# A minibinder on a nucleotidyltransferase domain

The starting design was a 73-residue minibinder that laid its second and third helices against a nucleotidyltransferase domain-containing protein from the TACK group.

Target: MSIKYYKVSLKEVSGKLKTILEDMPEVKIAVLFGSITRRNFVRDVDVGLYMDPEPDLRKLIKVAGILEDALKIPVDVVPLSKAPPKLRLKALTKGIKLVVRDSRLFSTLLSTALSETEDMDIKLRECTSMSRTSSPLKHPSTKHPKN

Starting binder: MSSEERILRRFVEIEERIFEYAIRNGVSEDELLGRFQAAYDAFFPPYGYGFEVARRIRRRARELLRRFREALQ

Here is the predicted structure of the unmutated complex.
Amino acid sequence: MSIKYYKVSLKEVSGKLKTILEDMPEVKIAVLFGSITRRNFVRDVDVGLYMDPEPDLRKLIKVAGILEDALKIPVDVVPLSKAPPKLRLKALTKGIKLVVRDSRLFSTLLSTALSETEDMDIKLRECTSMSRTSSPLKHPSTKHPKN
Amino acid sequence: MSSEERILRRFVEIEERIFEYAIRNGVSEDELLGRFQAAYDAFFPPYGYGFEVARRIRRRARELLRRFREALQ
């Protein structure tokens, strides 16, 4: 089993993806993220999409196929509406913007990602605080056999 | 085994059966994808599976679609 890596030009990939995705009116936001933003050799290309109407599995597979056929590189299409808040935030802040049809929509998605990330952090702190109220188990092996 | 791993394993088995049916019966690509979608809707209720599970499900479907296209040529 071999792992295939593809030599990429960020400028060429971005240009091709932008042209294709702009012709899909349902794609409202598209970002290029992941290793291609840092390296010239990748295993695949990560593309985050916000679509209206919300895409089903079949739609995501079809879009990925169109992009993959154009690039000759595996494409992983990620619905931003379903991505974990921290990943969505990273994609929106660090990703390369391919399509932004409405800047207010982009700002709203970013705001939502920030708020949901903060809510998760609050819940994690609450769980951690509950755990820390437990007594230390300095004598965890002190079983008292019948004497 | 995690619930996400159990869900992924079950869905992979379902996808393989759909693929085998599609090859045996010579269905269209659109019908193959429609059956993948129907299986997803029936077996994975909208409980939060993580980003990685979603990626694996989509990658597997894409792999099977490529194999389906190759088998028809």

Every structure here was predicted, and every binding outcome was computed from those structures rather than measured.

Binder helix 2 lay along the target helix bearing L57, R58, I61 and K62. Helix 3 reached from that helix to target V78, P84 and L87, offering arginines to the acidic D44, D46, E68 and D76. Below, mutations always belong to the binder.

## Around the target's L57 and V78

Round 1 set G34L + R58K against the running best, and the prediction strongly favored the running best. On helix 2, L34 packed against target R58. On helix 3, K58 still touched target L57 and L60 but lacked arginine's hydrogen bond to the V77 backbone, a plausible cost.

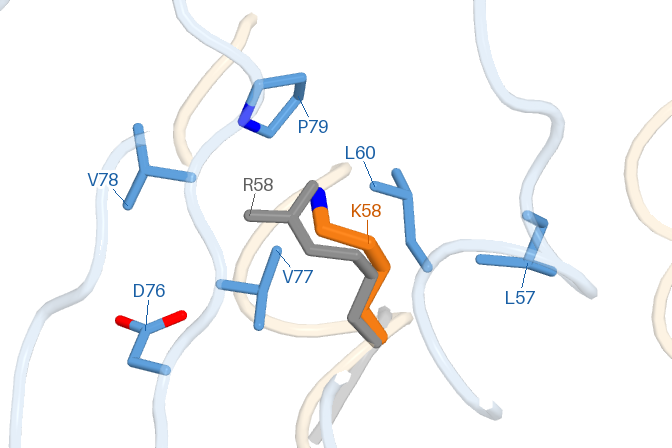
R58K near target L57, L60 and V77, with the old side chain gray, the new one orange and target residues blue. The close-ups each come from a single predicted structure, whose polar contacts are dashed; the discussion ignores those that don't recur across predictions.

Bearing D30Q + F51W, the round 2 binder was predicted to bind less strongly. Neutral Q30 gave up the salt bridge to target K62. W51 spread further than phenylalanine, reaching target P79, K82 and A83, but broader contact did not rescue the pair.

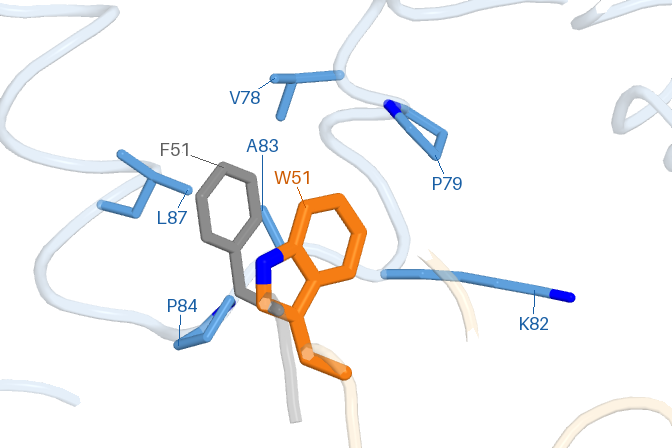
F51W beside target V78, P79, P84 and L87.

I read round 3, L33D + R58W, as a large predicted loss. The model could not place this binder reliably. Burying a charge against target I61, or replacing the backbone-bonding arginine with a bulky ring, could each explain that.

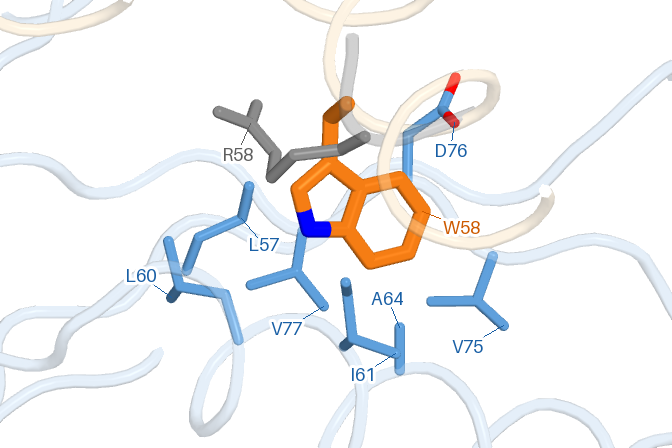
R58W near target L57, L60 and V77.

Round 4's R55L + L65Y mutant, both changes on helix 3, looked like a wash in the prediction. L55 surrendered the salt bridges to target D46 and D76, while Y65 packed against target I61. Either those bridges mattered little or the new packing compensated.

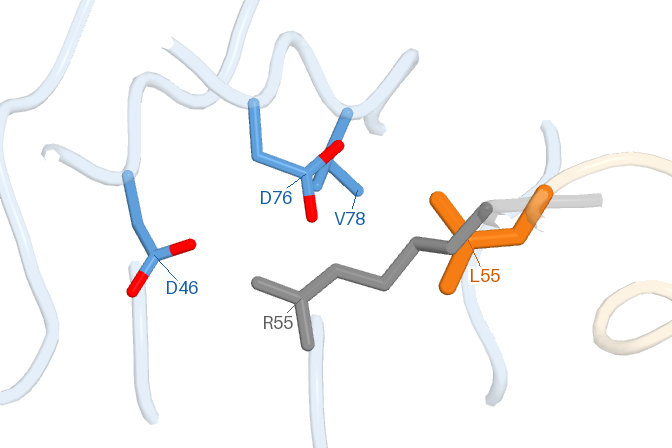
R55L beside target D46, D76 and V78.

Round 5 compared G34Y + F51Y + R59Y + A61M with the running best, which held the predicted advantage. Y34 met target R58, Y51 kept phenylalanine's partners, and M61 reached target L57. However, Y59 traded salt bridges to target D44 and D76 for a hydrogen bond and packing, and binder R55 lost target D46. Weaker charge pairing may have outweighed the added bulk.

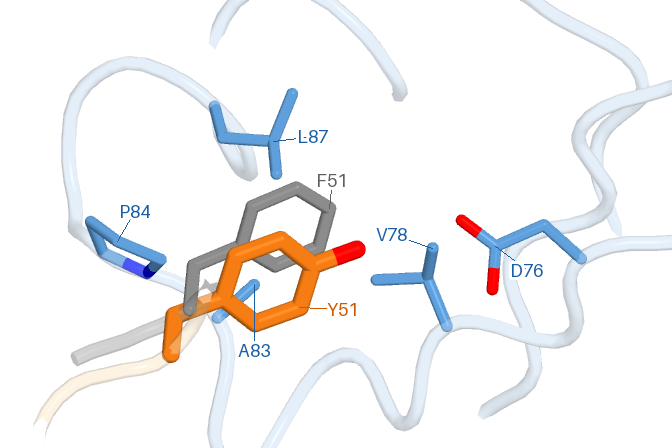
F51Y beside target V78, P84 and L87.

With Q37R + F51V + I57L + L65V, round 6's binder was expected to bind far less strongly. No trustworthy pose emerged. Binder positions 57 and 65 had only grazed the target, so suspicion fell on losing the F51 ring or Q37, whose amide had bonded to the backbone of target L57 and R58.

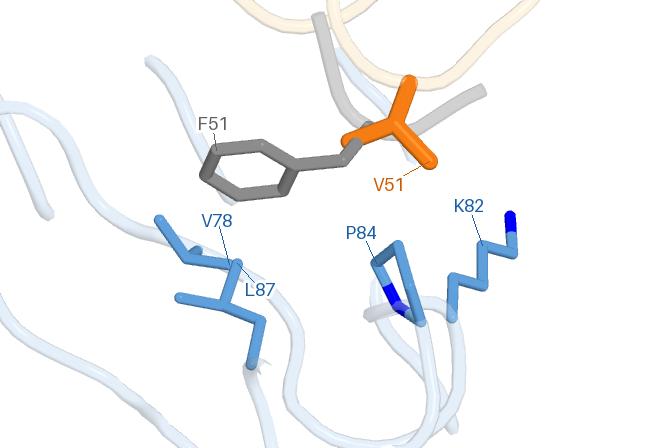
F51V near target V78, P84 and L87.

Round 7, F36I + F51A, counted as a predicted loss. Helix 2's position 36 only brushed target L57 either way. A51 kept target P84 but no longer reached V78 or L87, suggesting that this hydrophobic patch needed a larger side chain.

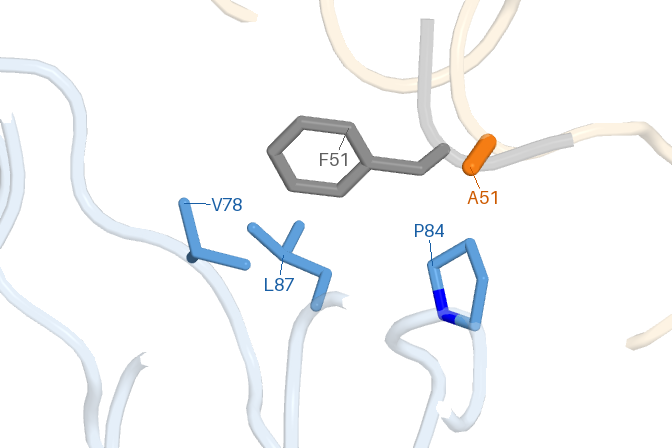
F51A beside target V78, P84 and L87.

## Helix 3 and the target's I61, E68 and D76

Round 8's E5D + R62L mutant looked like an improvement in the model. Position 5, on helix 1, made no lasting target contact. L62 exchanged arginine's salt bridge with target E68 for packing on that residue and kept touching A64, though not I61. A compact hydrophobe may have suited this helical face. Both mutations were carried forward.

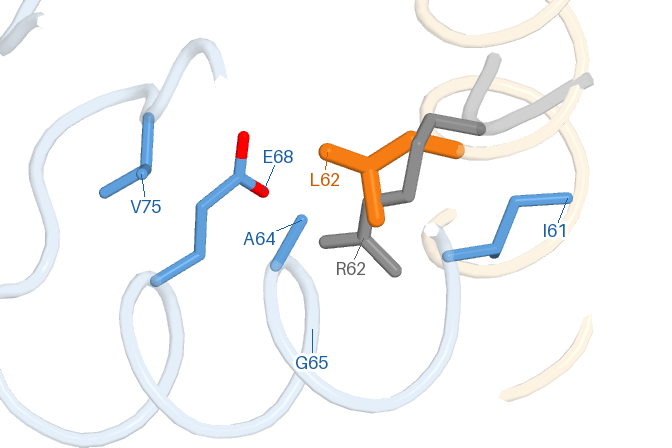
R62L beside target I61, A64 and E68.

In round 9, R60Q + A61G faced the running best, and the predicted advantage went to the variant. Q60 stayed off the target, and G61 barely reached target I61. Yet binder F36 now packed on target L57 and I61, and binder L62 on I61. Removing a methyl group perhaps let the helices settle closer, although binder R59 lost its bridge to target D76. Both mutations were kept.

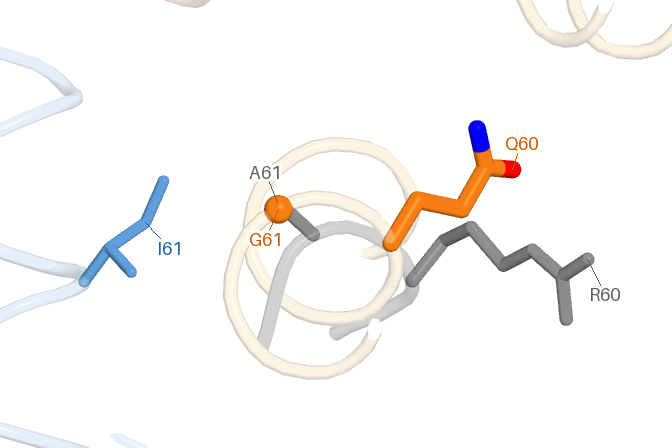
A61G and R60Q, with target I61.

Carrying V12I + R24A + F44A + R59K, round 10's binder was predicted to bind more strongly. The first three sites, in helix 1 and a loop, had no steady target contacts. R59 had by then shifted to target E68 and the V75 backbone; K59 instead packed and formed a salt bridge with D76. That pairing may have helped, though it was not tested alone. All four were carried forward.

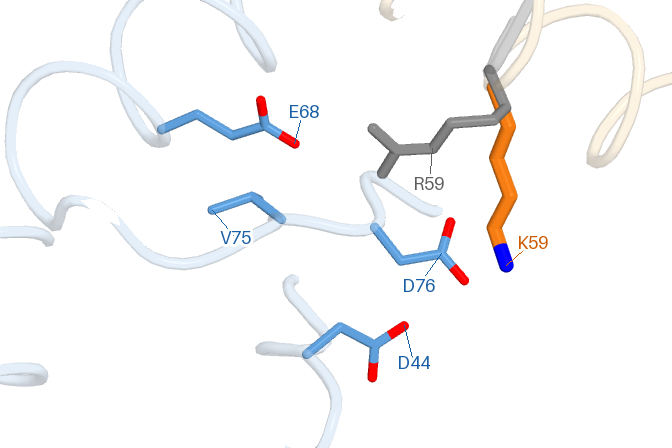
R59K among target D44, E68, V75 and D76.

## Across the binding face and behind it

I count round 11, D30W + L33K + R58H + R69S, as a large predicted loss. The complex could not be modelled with confidence. The mutations removed side chains that had paired with target K62 and D69, packed on I61 and bonded to V77, so no single cause stood out.

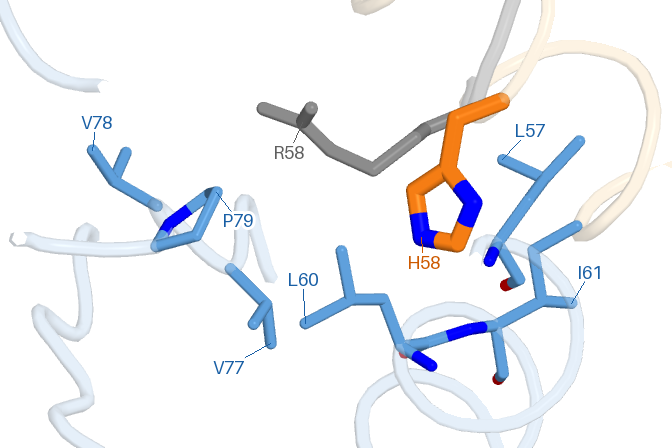
R58H laid onto the earlier design's pose, near target L57, L60 and V77.

Round 12's Y40F + L65V mutant looked about even in the prediction. On helix 2, F40 packed against target L57 as tyrosine had, suggesting the hydroxyl was dispensable. V65 only skimmed target I61. The running best stayed.

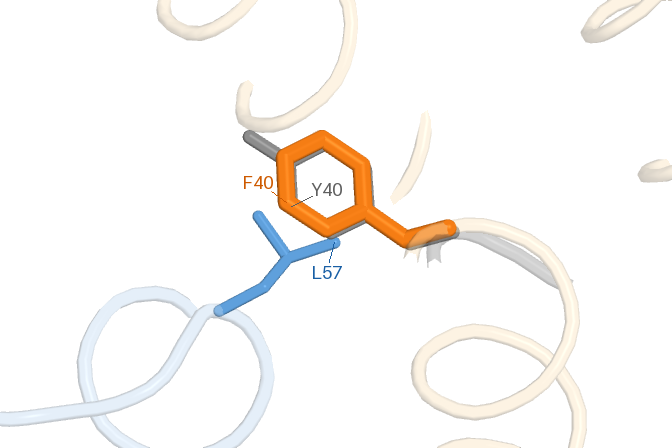
Y40F beside target L57.

Round 13, I7L + V27L versus the running best, was a predicted tie. These conservative swaps, in helix 1 and a loop, made no steady target contact and were not kept.

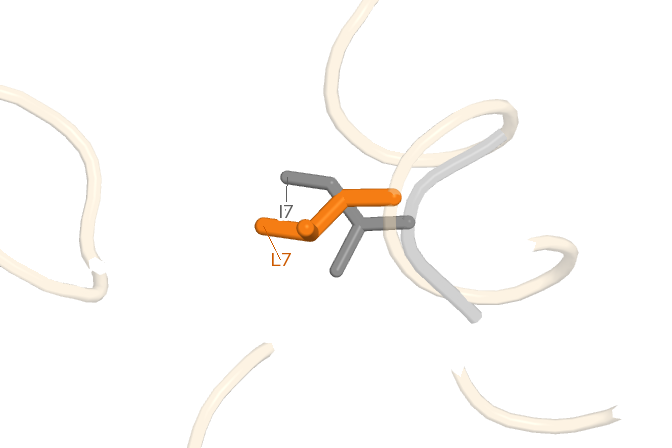
I7L, with no target residue close enough to draw.

With Q37L + Y40R + F51Y + R69Y, round 14's binder was modelled as binding far less strongly. L37 still touched target L57 but could not hydrogen-bond to its backbone, and R40 put a charge beside that leucine. Y51 lost target V78, and Y69 lost the bridge to target D69. Binder L33 also slipped off target I61 and K62, and new salt bridges from binder E29 and D30 did not make up the difference.

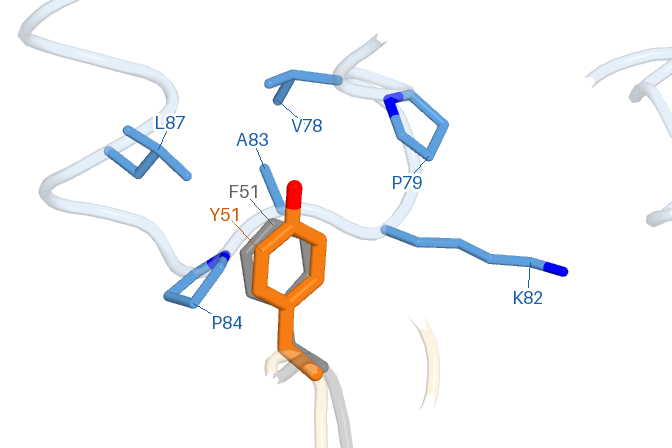
F51Y beside target V78, K82, P84 and L87.

## Contacts along the target's helix

Round 15, L33A + G34Q + Q37S + G61A, came out as a large predicted loss. A33 hardly reached target I61, and S37 kept the backbone bond to target R58 but not L57. Q34 hydrogen-bonded to target R58. A61 touched target I61 again while binder F36 lost its packing, consistent with the reading of round 9.

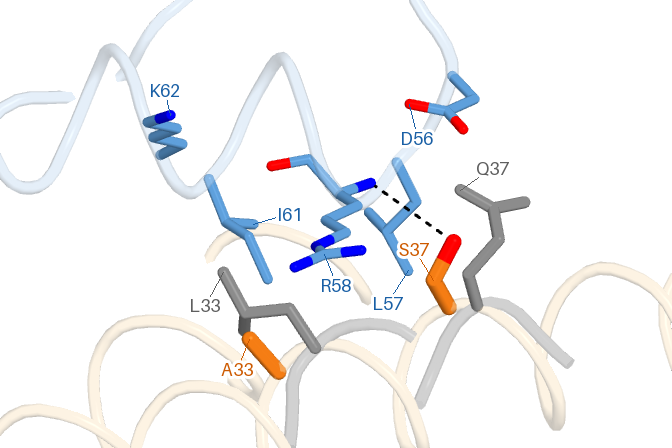
Q37S and L33A beside target L57, R58, I61 and K62.

Round 16's A44F + L62R mutant looked like a long step backward in the model. Both were reversions, and F44 remained off the target. R62 formed salt bridges with target E68 and D69 but left I61 and A64, while binder K59 lost its bridge to D76. Together with round 8, this suggested that packing here was worth more than exposed charge pairs.

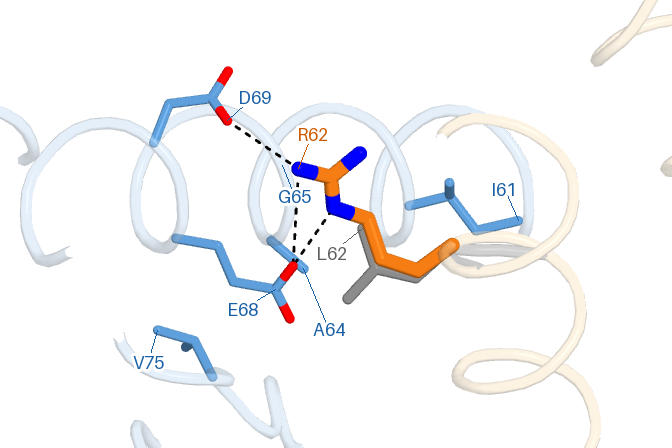
L62R beside target I61, A64, E68 and D69.

Round 17 matched L33N + R55V against the running best, which the prediction greatly preferred. No dependable pose was found. Since round 4 had tolerated losing binder R55, the likelier cause was polar asparagine replacing the leucine that covered target I61.

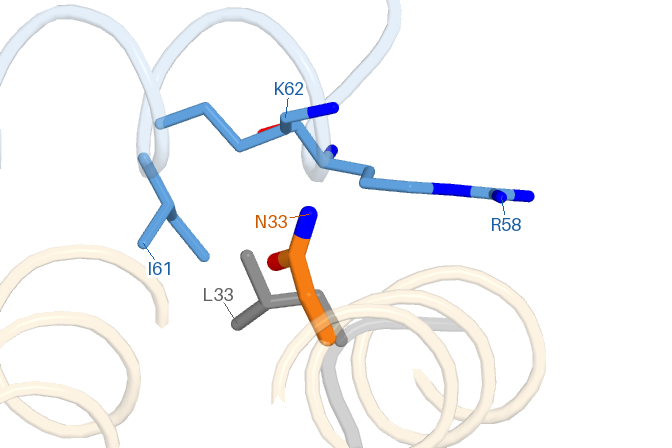
L33N laid onto the earlier design's pose, near target R58, I61 and K62.

Bearing G34A + L65A, round 18's binder had about the same predicted strength. Both sites stayed marginal, near target R58 and I61 respectively. Binder F36 lost its packing while binder I57 gained some on target L57, perhaps an even trade. Neither mutation was kept.

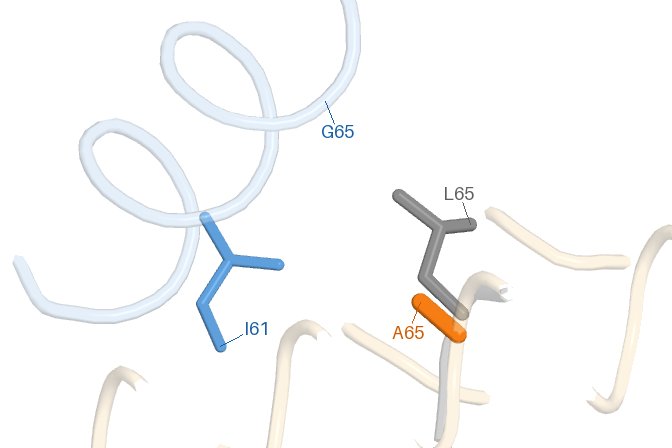
L65A near target I61 and G65.

I see round 19, D30E + L33M + Q37N + L62A, as a large predicted loss. Neither E30 nor M33 held target K62, and A62 gave up target A64 and E68. N37 preserved the backbone bonds but stopped packing on target L57. Several modest losses of fit probably added up.

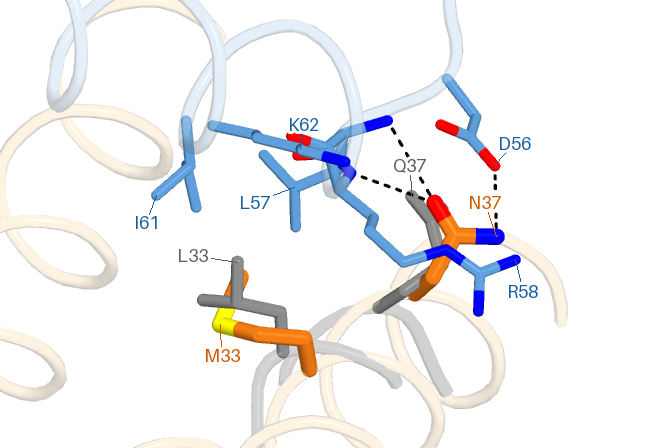
Q37N and L33M beside target L57, R58, I61 and K62.

## What this target wants

The overall best was the round 10 design, carrying E5D + V12I + R24A + F44A + R59K + R60Q + A61G + R62L. It had a confidently modelled interface and was predicted to bind far better than the start.

Final binder: MSSEDRILRRFIEIEERIFEYAIANGVSEDELLGRFQAAYDAFAPPYGYGFEVARRIRKQGLELLRRFREALQ

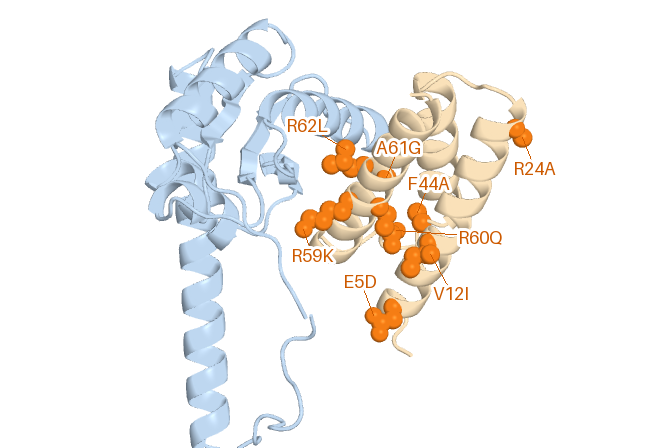
The whole final complex, with the target pale blue, the binder pale orange and side chains that differ from the start as orange spheres.

The predictions favored a binder with leucine at 33 against target I61, glutamine at 37 bonding to the L57 and R58 backbone, arginine at 58 bonding to the V77 backbone, and phenylalanine at 51 over V78, P84 and L87. Every variant that changed one of these fared worse, though always alongside other mutations.

Around that core, they favored leucine at binder position 62, glycine at 61, an aromatic ring at 40, and D30 and K59 paired with target K62 and D76. Position 65 was permissive. They disfavored polar or small residues at 33, shrinking the ring at 51, and giving up backbone hydrogen bonds or close packing for extra bulk or surface salt bridges.